Designing a minibinder against a hotdog fold thioesterase

The target is a bacterial hotdog fold thioesterase.

Target sequence: MDYPQFDYSKTVMGALGIEMLEFSPERVVAVMPVTWKTHNPYGTLHGGVSVVMAETVASAGSYLFIDHQKQSAVGLEINANHIKSVAQGMVKATGKPVHIGKKTIVWEIHIVDETEDLVCISRCTMAILDKSKNEISNK

Starting binder: SDEELEAMLKTKLLRSLFRDAEATEARVKAKKAAGEDEEAAADEKTLKNMQRFFVRYFEGKGNKEALAEFKKKFGLN

The two are predicted to dock like this:
């Protein structure tokens, strides 16, 4: 399986400590610590940071289903419901594709805490773009 | 020891990830034994990611004995 290697060291994923653990057609798994870097002003995991984690899973996972030499995956829409607060420890995101089309891939992402209680449920649509169209302005 | 390693895996999430690492290693070994090296590649990448996670986790906790037991179990170093 041809799959691009992503370097997160100088990105928001690196800043938040998001680590990708599993990449397979069945699921993509990531973990992230819950620390002051991920907190809202009330000292719990910021809902927006959960969304960054969910979109990261969907974006990276979409490359399992495209020819990354000719195509790219870009975020189109993401929604989330925040269920349980978490102040510390670690969270785990599991993303599964629920639709794989020519133009879009739709992901469902569940984020759980250390007791495996649901923290966030998210759905993310990735748009699949042709790279040749993206080169027209420079060539 | 196994007991010390299990003591450091105090949460459902950590125990689940550890069982996933063991299952992934078993799939890699089975596929390689069957001559299916190409089919093992995704599982090998997953296994390496999970091993790196646990090495960093035990290093962060400062538990040198648990780290050594983990490395021994997965044939690291």
């Amino acid at each position: 399986m041809d799959y691009p290697q992503f370097d997160y060291s100088k990105t928001v994923m690196g800043a938040l400590g998001i680590e990708m653990l599993e990449f397979s057609p069945e699921r993509v798994v990531a973990v992230m610590p819950v620390t002051w870097k991920t907190h809202n002003p009330y000292g719990t995991l910021h809902g927006g940071v959960s969304v960054v984690m969910a979109e990261t899973v969907a974006s990276a996972g979409s490359y399992l289903f495209i020819d990354h030499q000719k195509q790219s995956a870009v975020g189109l829409e993401i929604n989330a419901n925040h269920i349980k607060s978490v102040a510390q420890g670690m969270v785990k995101a599991t993303g599964k594709p629920v639709h794989i089309g020519k133009k879009t891939i739709v992901w469902e992402i569940h984020i759980v805490d250390e007791t495996e209680d649901l923290v966030c449920i998210s759905r993310c649509t990735m748009a699949i773009l042709d790279k040749s169209k993206n080169e027209i302005s420079n060539k | 020891s196994d007991e010390e390693l299990e003591a450091m895996l105090k949460t459902k999430l950590l125990r689940s990830l550890f069982r996933d690492a063991e299952a992934t290693e078993a799939r890699v070994k089975a596929k390689k034994a069957a001559g299916e090296d190409e089919e093992a590649a995704a599982d090998e990448k997953t296994l390496k990611n999970m091993q790196r996670f646990f090495v960093r986790y035990f290093e962060g906790k400062g538990n040198k004995e648990a780290l050594a037991e983990f490395k021994k179990k997965f044939g690291l170093n």

All the structures and effects on binding described here come from computer predictions, and none from laboratory measurement.

1. In the binder's third helix, Lys45 grazes the target's Tyr3 and Gln5, while Asn49 rests on Leu21 and hydrogen-bonds to its backbone. Does K45Y/N49F enhance binding? No, it greatly reduces predicted binding. Tyr45 and Phe49 add contacts around target Phe23, but phenylalanine cannot make asparagine's hydrogen bond, and the binder's distant Lys12 loses its backbone bond to target Glu114. The rings may gain local contact at the expense of the overall fit.

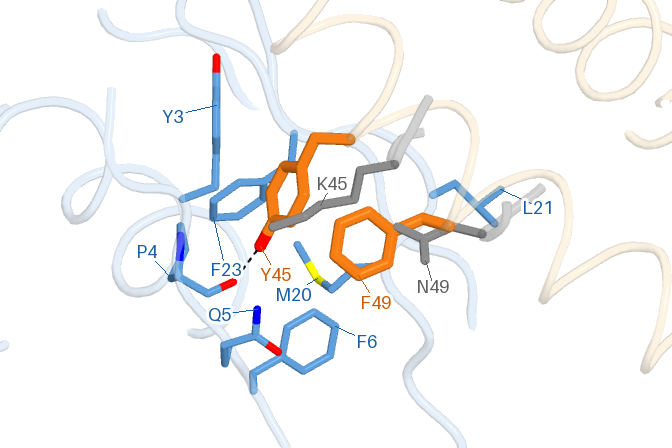
K45Y/N49F beside target Tyr3, Pro4, Leu21 and Phe23, with old side chains gray, new ones orange and target residues blue. Only one of the repeated predictions is pictured each time, with dashes for its possible hydrogen bonds; only those that persist from model to model count as bonds in the text.

2. Leu13, in the binder's second helix, touches the target's Lys92 and Glu114, bonding to the latter backbone to backbone. Binder Thr46 lies against target Glu22. Is L13Y/T46Y likely to make the binder stickier? No, likely far less sticky. The binder settles into a different pose, with Tyr13 touching only Lys92 and Tyr46 on Leu21. One or both rings may be too large for the original arrangement.

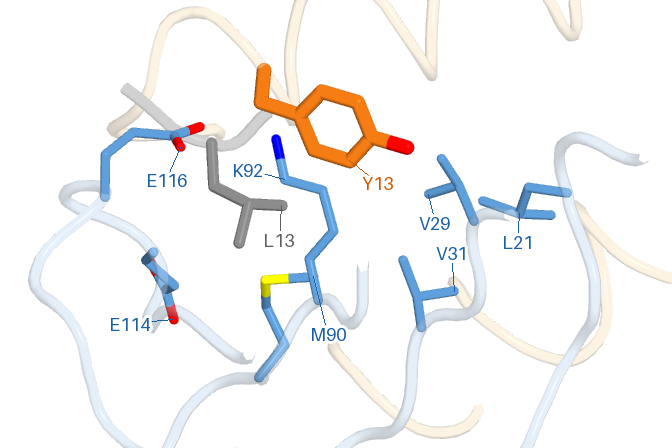
L13Y near target Met90, Lys92 and Glu114.

3. The binder's loop residue Thr11 touches target Glu114, and its Asp20 forms a salt bridge with target Arg27. What is the call on T11H/D20Q: keep, cut or indifferent? Cut; predicted binding worsens sharply. His11 gains a hydrogen bond to Glu114, but neutral Gln20 only brushes Arg27 and Lys92. Losing the charge pair is a plausible cause, though the two mutations cannot be separated.

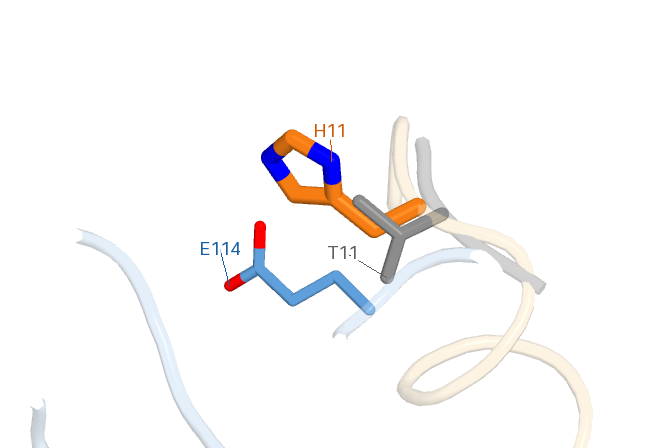
T11H beside target Glu114.

4. Binder Lys12 bonds through its backbone to target Glu114 and lies along Thr115 and Glu116 in the same loop. Binder Leu17 meets target Leu21. Does K12Y/L17Y render the binder less effective? Yes, it is predicted to be far less effective. No reliable pose emerges, so there are no new contacts to explain the loss.

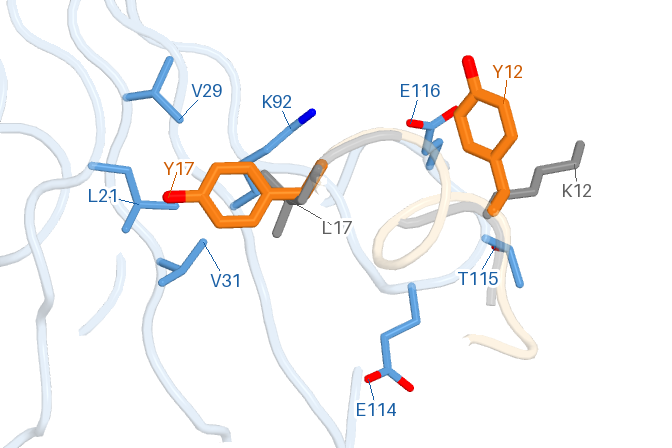
K12Y/L17Y laid onto the earlier design's pose, near target Leu21, Val31 and Glu114 to Glu116.

5. Binder neighbours Lys12 and Leu13 both make backbone bonds to target Glu114. Would K12Y/L13V bind any differently from the running best? Yes, much more weakly in the prediction. Tyr12 still touches Thr115 and Glu116, and Val13 reaches Met90, but both backbone bonds vanish, and binder Asp20 comes close to the target's similarly negative Glu22. Side chains can apparently unsettle a backbone pairing, and removing a positive charge beside an acidic loop may also hurt.

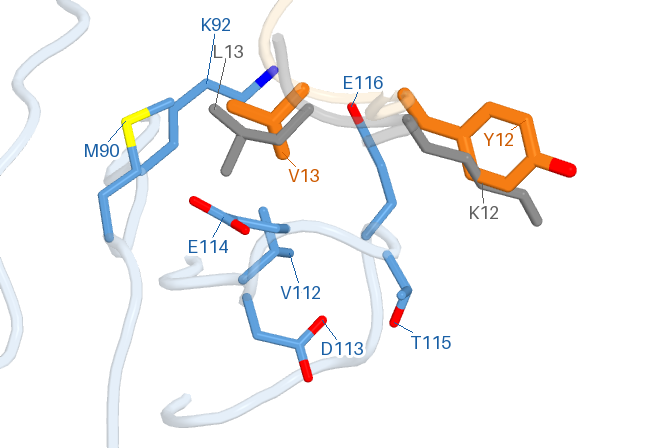
K12Y/L13V beside target Met90, Lys92 and Glu114 to Glu116.

6. Binder Leu14 touches target Met90, while Phe53, in the third helix, covers the hydrophobic strand residues Leu21, Val31 and Met90. Does L14M/F53W enhance binding? No, predicted binding is about the same, and the running best stands. Met14 finds no lasting contact, Trp53 covers the same patch plus Glu19, and binder Asn49 loses its hydrogen bond. Gains and losses may cancel, and that bond alone seems not to be indispensable.

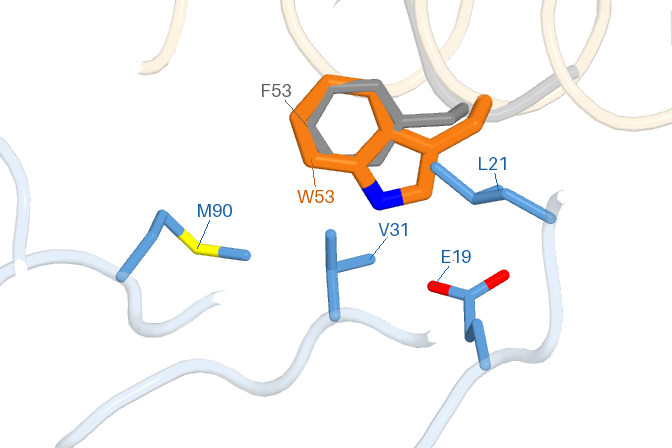
F53W over target Glu19, Leu21, Val31 and Met90.

7. Binder Leu17 and Asn49 converge on target Leu21 from different helices. Is L17A/N49P likely to make the binder stickier? No, likely much less sticky. Ala17 loses touch with the target and the pose slides: Pro49 meets Glu19, binder Arg52 forms a salt bridge with that glutamate, and binder Lys12 leaves the acidic loop. Alanine is probably too short to reach Leu21, and proline tends to distort a helix.

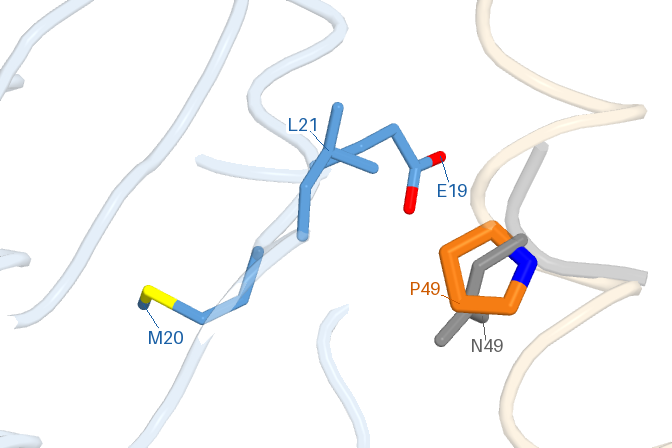
N49P near target Glu19, Met20 and Leu21, with the old binder laid onto the new pose.

8. Binder Leu17 and Phe53 share target Leu21, with Phe53 also on Val31 and Met90. Keep, cut or indifferent on L17V/F53Y? Cut; predicted binding worsens. Both new residues keep the same partners, and binder Asn49 loses its hydrogen bond, as it did harmlessly in mutant 6. The contacts thus explain little, though valine's shorter reach or tyrosine's polar hydroxyl could suit this oily patch less well.

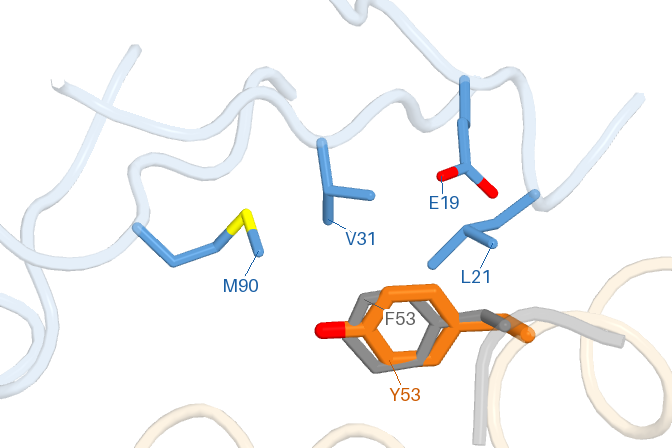
F53Y over target Leu21, Val31 and Met90.

9. Binder Lys12 sits against the target's Glu114, Thr115 and Glu116, and binder Leu17 against Leu21. Does K12E/L17F render the binder less effective? Yes, far less effective by prediction, with no trustworthy pose. A glutamate could be repelled by the acidic loop, and a phenylalanine could crowd Leu21, but neither idea can be checked here.

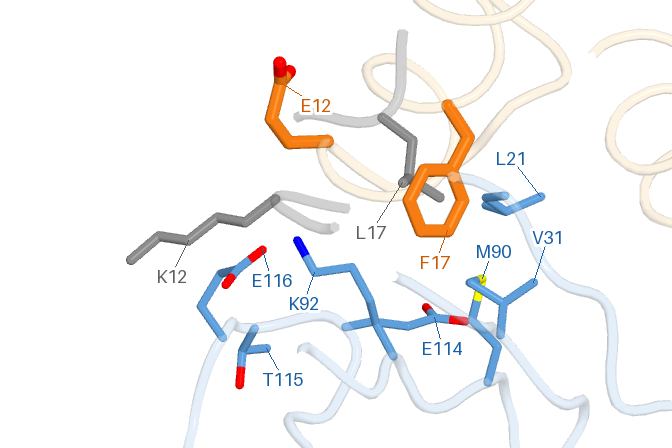
K12E/L17F with target Leu21, Val31, Glu114 and Glu116.

10. Binder Asn49 bonds to the backbone of target Leu21, and one turn along, Phe53 covers Leu21, Val31 and Met90. Would N49W/F53M bind any differently from the running best? Yes, it is expected to bind much more weakly. The complex is too uncertain to read contacts from. Putting a bulky ring in place of a small amide, while removing the ring from the hydrophobic patch, may spoil the helix's fit.

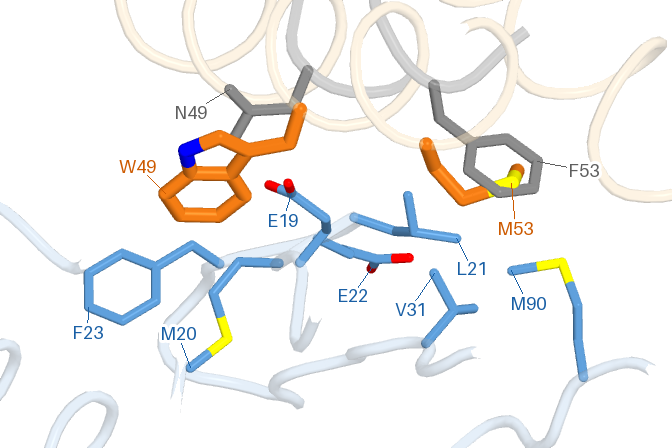
N49W/F53M with target Met20, Leu21, Val31 and Met90.

11. Earlier in the binder's third helix, Glu38 has no lasting target contact, and Ala42 just grazes target Phe23. Does E38K/A42F enhance binding? Yes, it enhances predicted binding, and this mutant becomes the running best. Phe42 reaches the target's Met1, Ser24, Pro25 and Leu64, while Lys38 makes no regular contact. The ring plausibly fills space that alanine left empty, but the charge reversal could also help near this acidic surface.

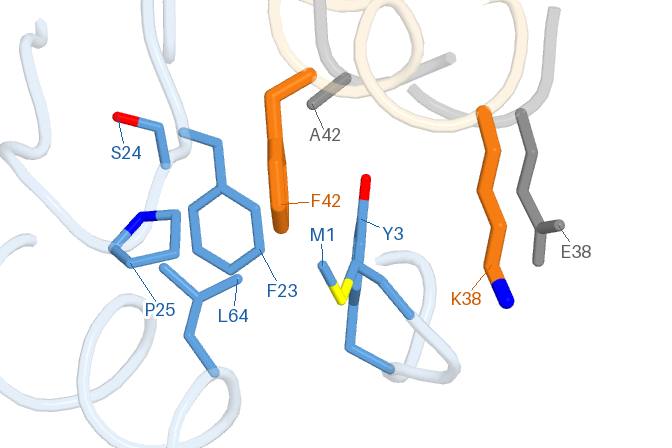
E38K/A42F with target Met1, Phe23, Ser24, Pro25 and Leu64.

12. With Lys38 and Phe42 carried forward, binder Thr11 touches target Glu114 and Asn49 bonds to the backbone of Leu21. Is T11R/N49W likely to make the binder stickier? No, likely far less sticky. No dependable pose appears, even though arginine might complement Glu114. Mutant 10 also carried Trp49 and also lacked a clear pose, which casts suspicion on the tryptophan without isolating it.

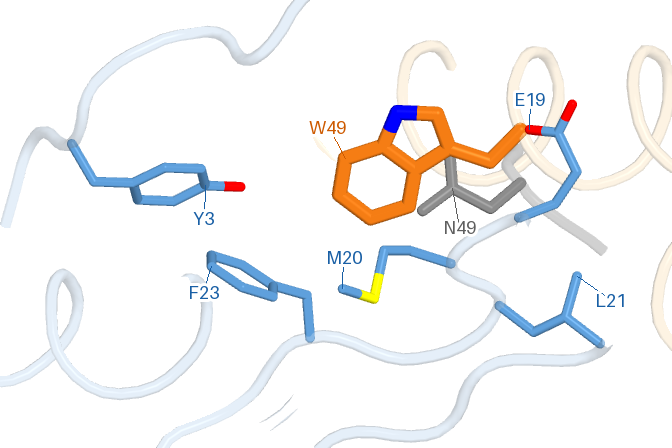
N49W with target Met20, Leu21 and Phe23.

13. Binder Thr46 lies against target Glu22, and a turn later Met50 only skims Leu21. What is the call on T46S/M50Y? Keep; predicted binding improves, and both mutations join the running best. Ser46 stays on Glu22 and hydrogen-bonds to the backbone of Phe23. Tyr50 lies across Leu21 and Glu22, hydrogen-bonding to the glutamate. Binder Leu13 and Leu17 gain contacts too, although Phe42 leaves Ser24 and Pro25. A small hydroxyl beside a ring with a polar tip seems to suit this partly oily, partly acidic strand.

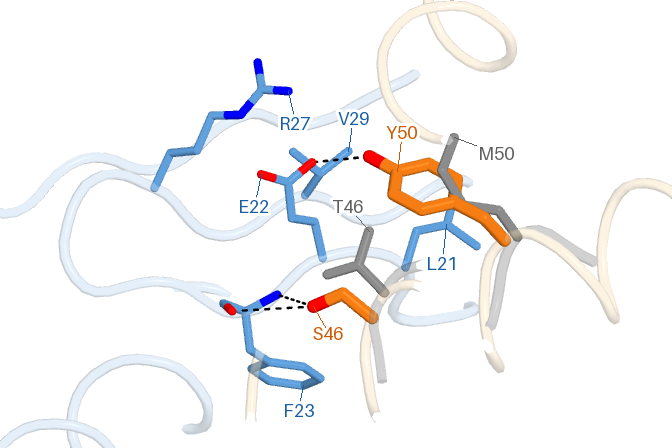
T46S/M50Y along target Leu21, Glu22 and Phe23.

14. The binder's own Arg27, in its second helix, now forms a salt bridge with target Glu22, while its Phe53 covers Leu21, Val31 and Met90. Does R27E/F53Y render the binder less effective? Yes, it is predicted to be less effective. Glu27 has no stable target contact, and Tyr53 slips off Met90. The lost bridge may matter, but Tyr53 also featured in the decline of mutant 8, so either could be responsible.

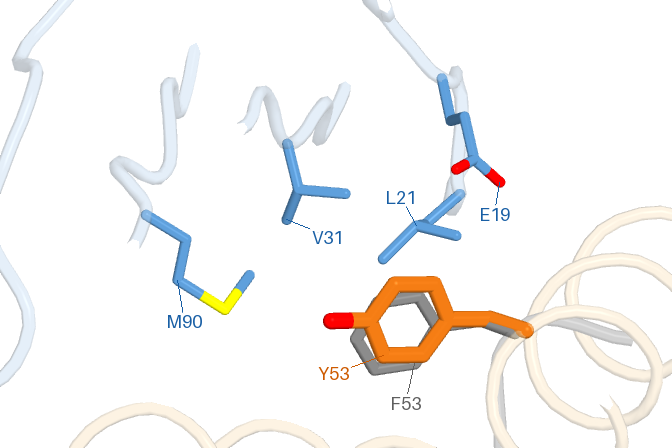
F53Y beside target Leu21, Val31 and Met90.

15. Binder Leu17 now touches the target's Leu21, Val31 and Lys92. Binder Asp20 pairs with target Arg27, despite the like charge of Glu22 nearby. Would L17H/D20Q bind any differently from the running best? Yes, much more weakly in the prediction. His17 keeps the same neighbours, Gln20 trades the salt bridge for a hydrogen bond, and binder Asn49 loses its bond to Leu21. Polar histidine may suit the hydrophobic patch poorly, and as in mutant 3, the missing charge may be costly.

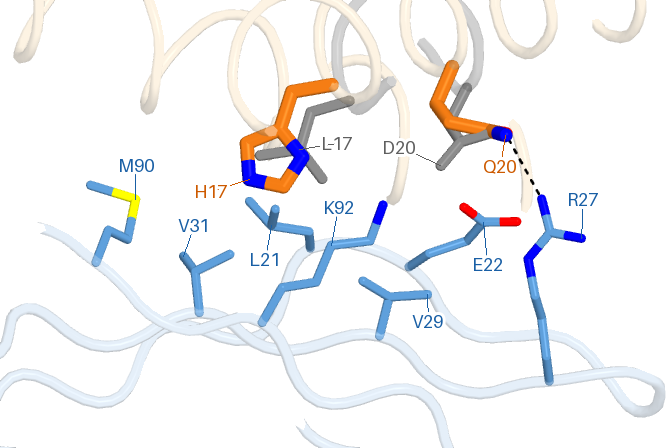
L17H/D20Q with target Leu21, Glu22, Arg27, Val31 and Lys92.

16. Binder Leu13 lies on the target's Met90, Val91 and Lys92 and makes a backbone bond to Glu114. Binder Arg56 forms a salt bridge with target Glu19. Does L13W/R56K enhance binding? No, it reduces predicted binding. Lys56 preserves the bridge and Trp13 extends to Val31, but the backbone bonds from binder positions 12 and 13 to Glu114 both disappear. As with tyrosine and valine at 13, the new shape may fit poorly with that pairing.

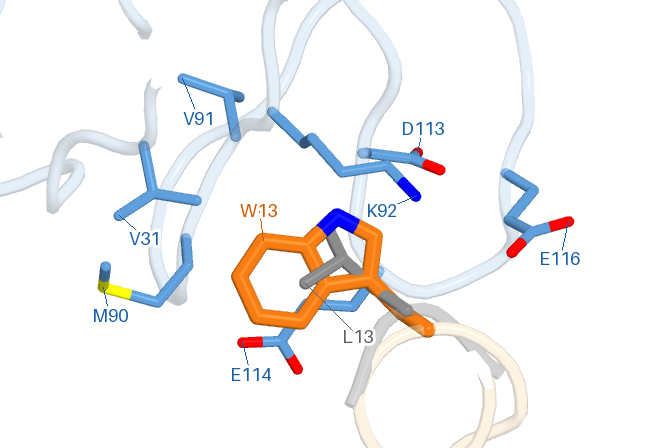
L13W among target Val31, Met90, Lys92 and Glu114.

17. Binder Arg27 forms a salt bridge with target Glu22, and Tyr50 hydrogen-bonds to the same glutamate while covering Leu21. Is R27Y/Y50I likely to make the binder stickier? No, likely less sticky. Tyr27 makes no lasting contact, and Ile50 touches only Glu22, with no way to hydrogen-bond to it. The glutamate loses both polar partners, which probably contributes to the decline.

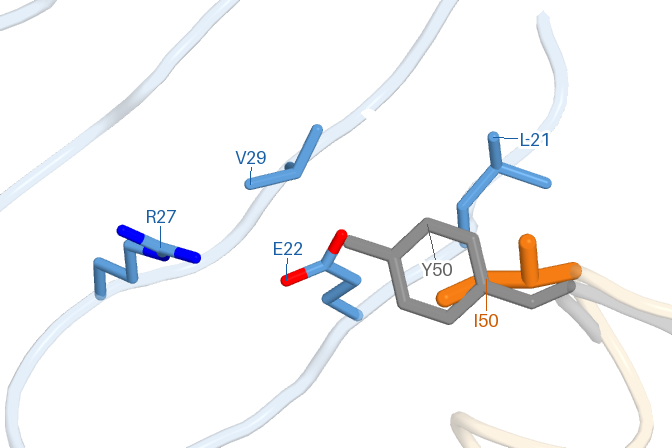
Y50I beside target Leu21 and Glu22.

The best design overall is mutant 13, carrying E38K/A42F/T46S/M50Y. Its modelled interface is confident, and it is predicted to bind far better than the starting binder.

Final binder: SDEELEAMLKTKLLRSLFRDAEATEARVKAKKAAGEDKEAAFDEKSLKNYQRFFVRYFEGKGNKEALAEFKKKFGLN

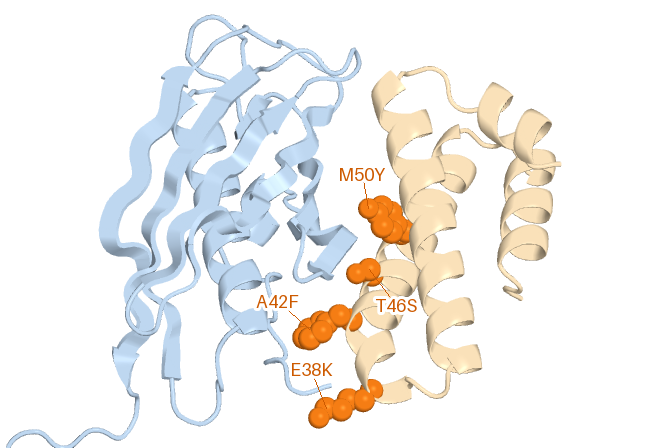
The whole final complex, with the target pale blue, the binder pale orange and the side chains that differ from the start as orange spheres.

So what does this target want? Mutations always came in pairs, so each preference is an inference. The predictions favor covering the target's Leu21, Val31 and Met90 with hydrophobic side chains: leucine at binder positions 13 and 17, and phenylalanine at 53, where tryptophan appears tolerable. They favor keeping binder Lys12 and Leu13, whose backbones pair with target Glu114, and the compact, polar Asn49 against the backbone of Leu21.

Around that core, the predictions favor complementary charges, with binder Asp20 facing target Arg27, binder Arg27 facing Glu22, and a positive residue at 56 facing Glu19. The predicted gains come where the binder previously had only a light touch: Phe42 against the target's Met1, Tyr3 and Leu64, introduced with Lys38, and Tyr50 across Leu21 and Glu22, introduced with Ser46.

The predictions argue against rings or proline at binder position 49, replacing the leucines at 13 and 17, tyrosine at 53, and giving up the charges at 12, 20 and 27. Extra contacts alone are a poor guide when they come at the cost of those already holding the binder in place.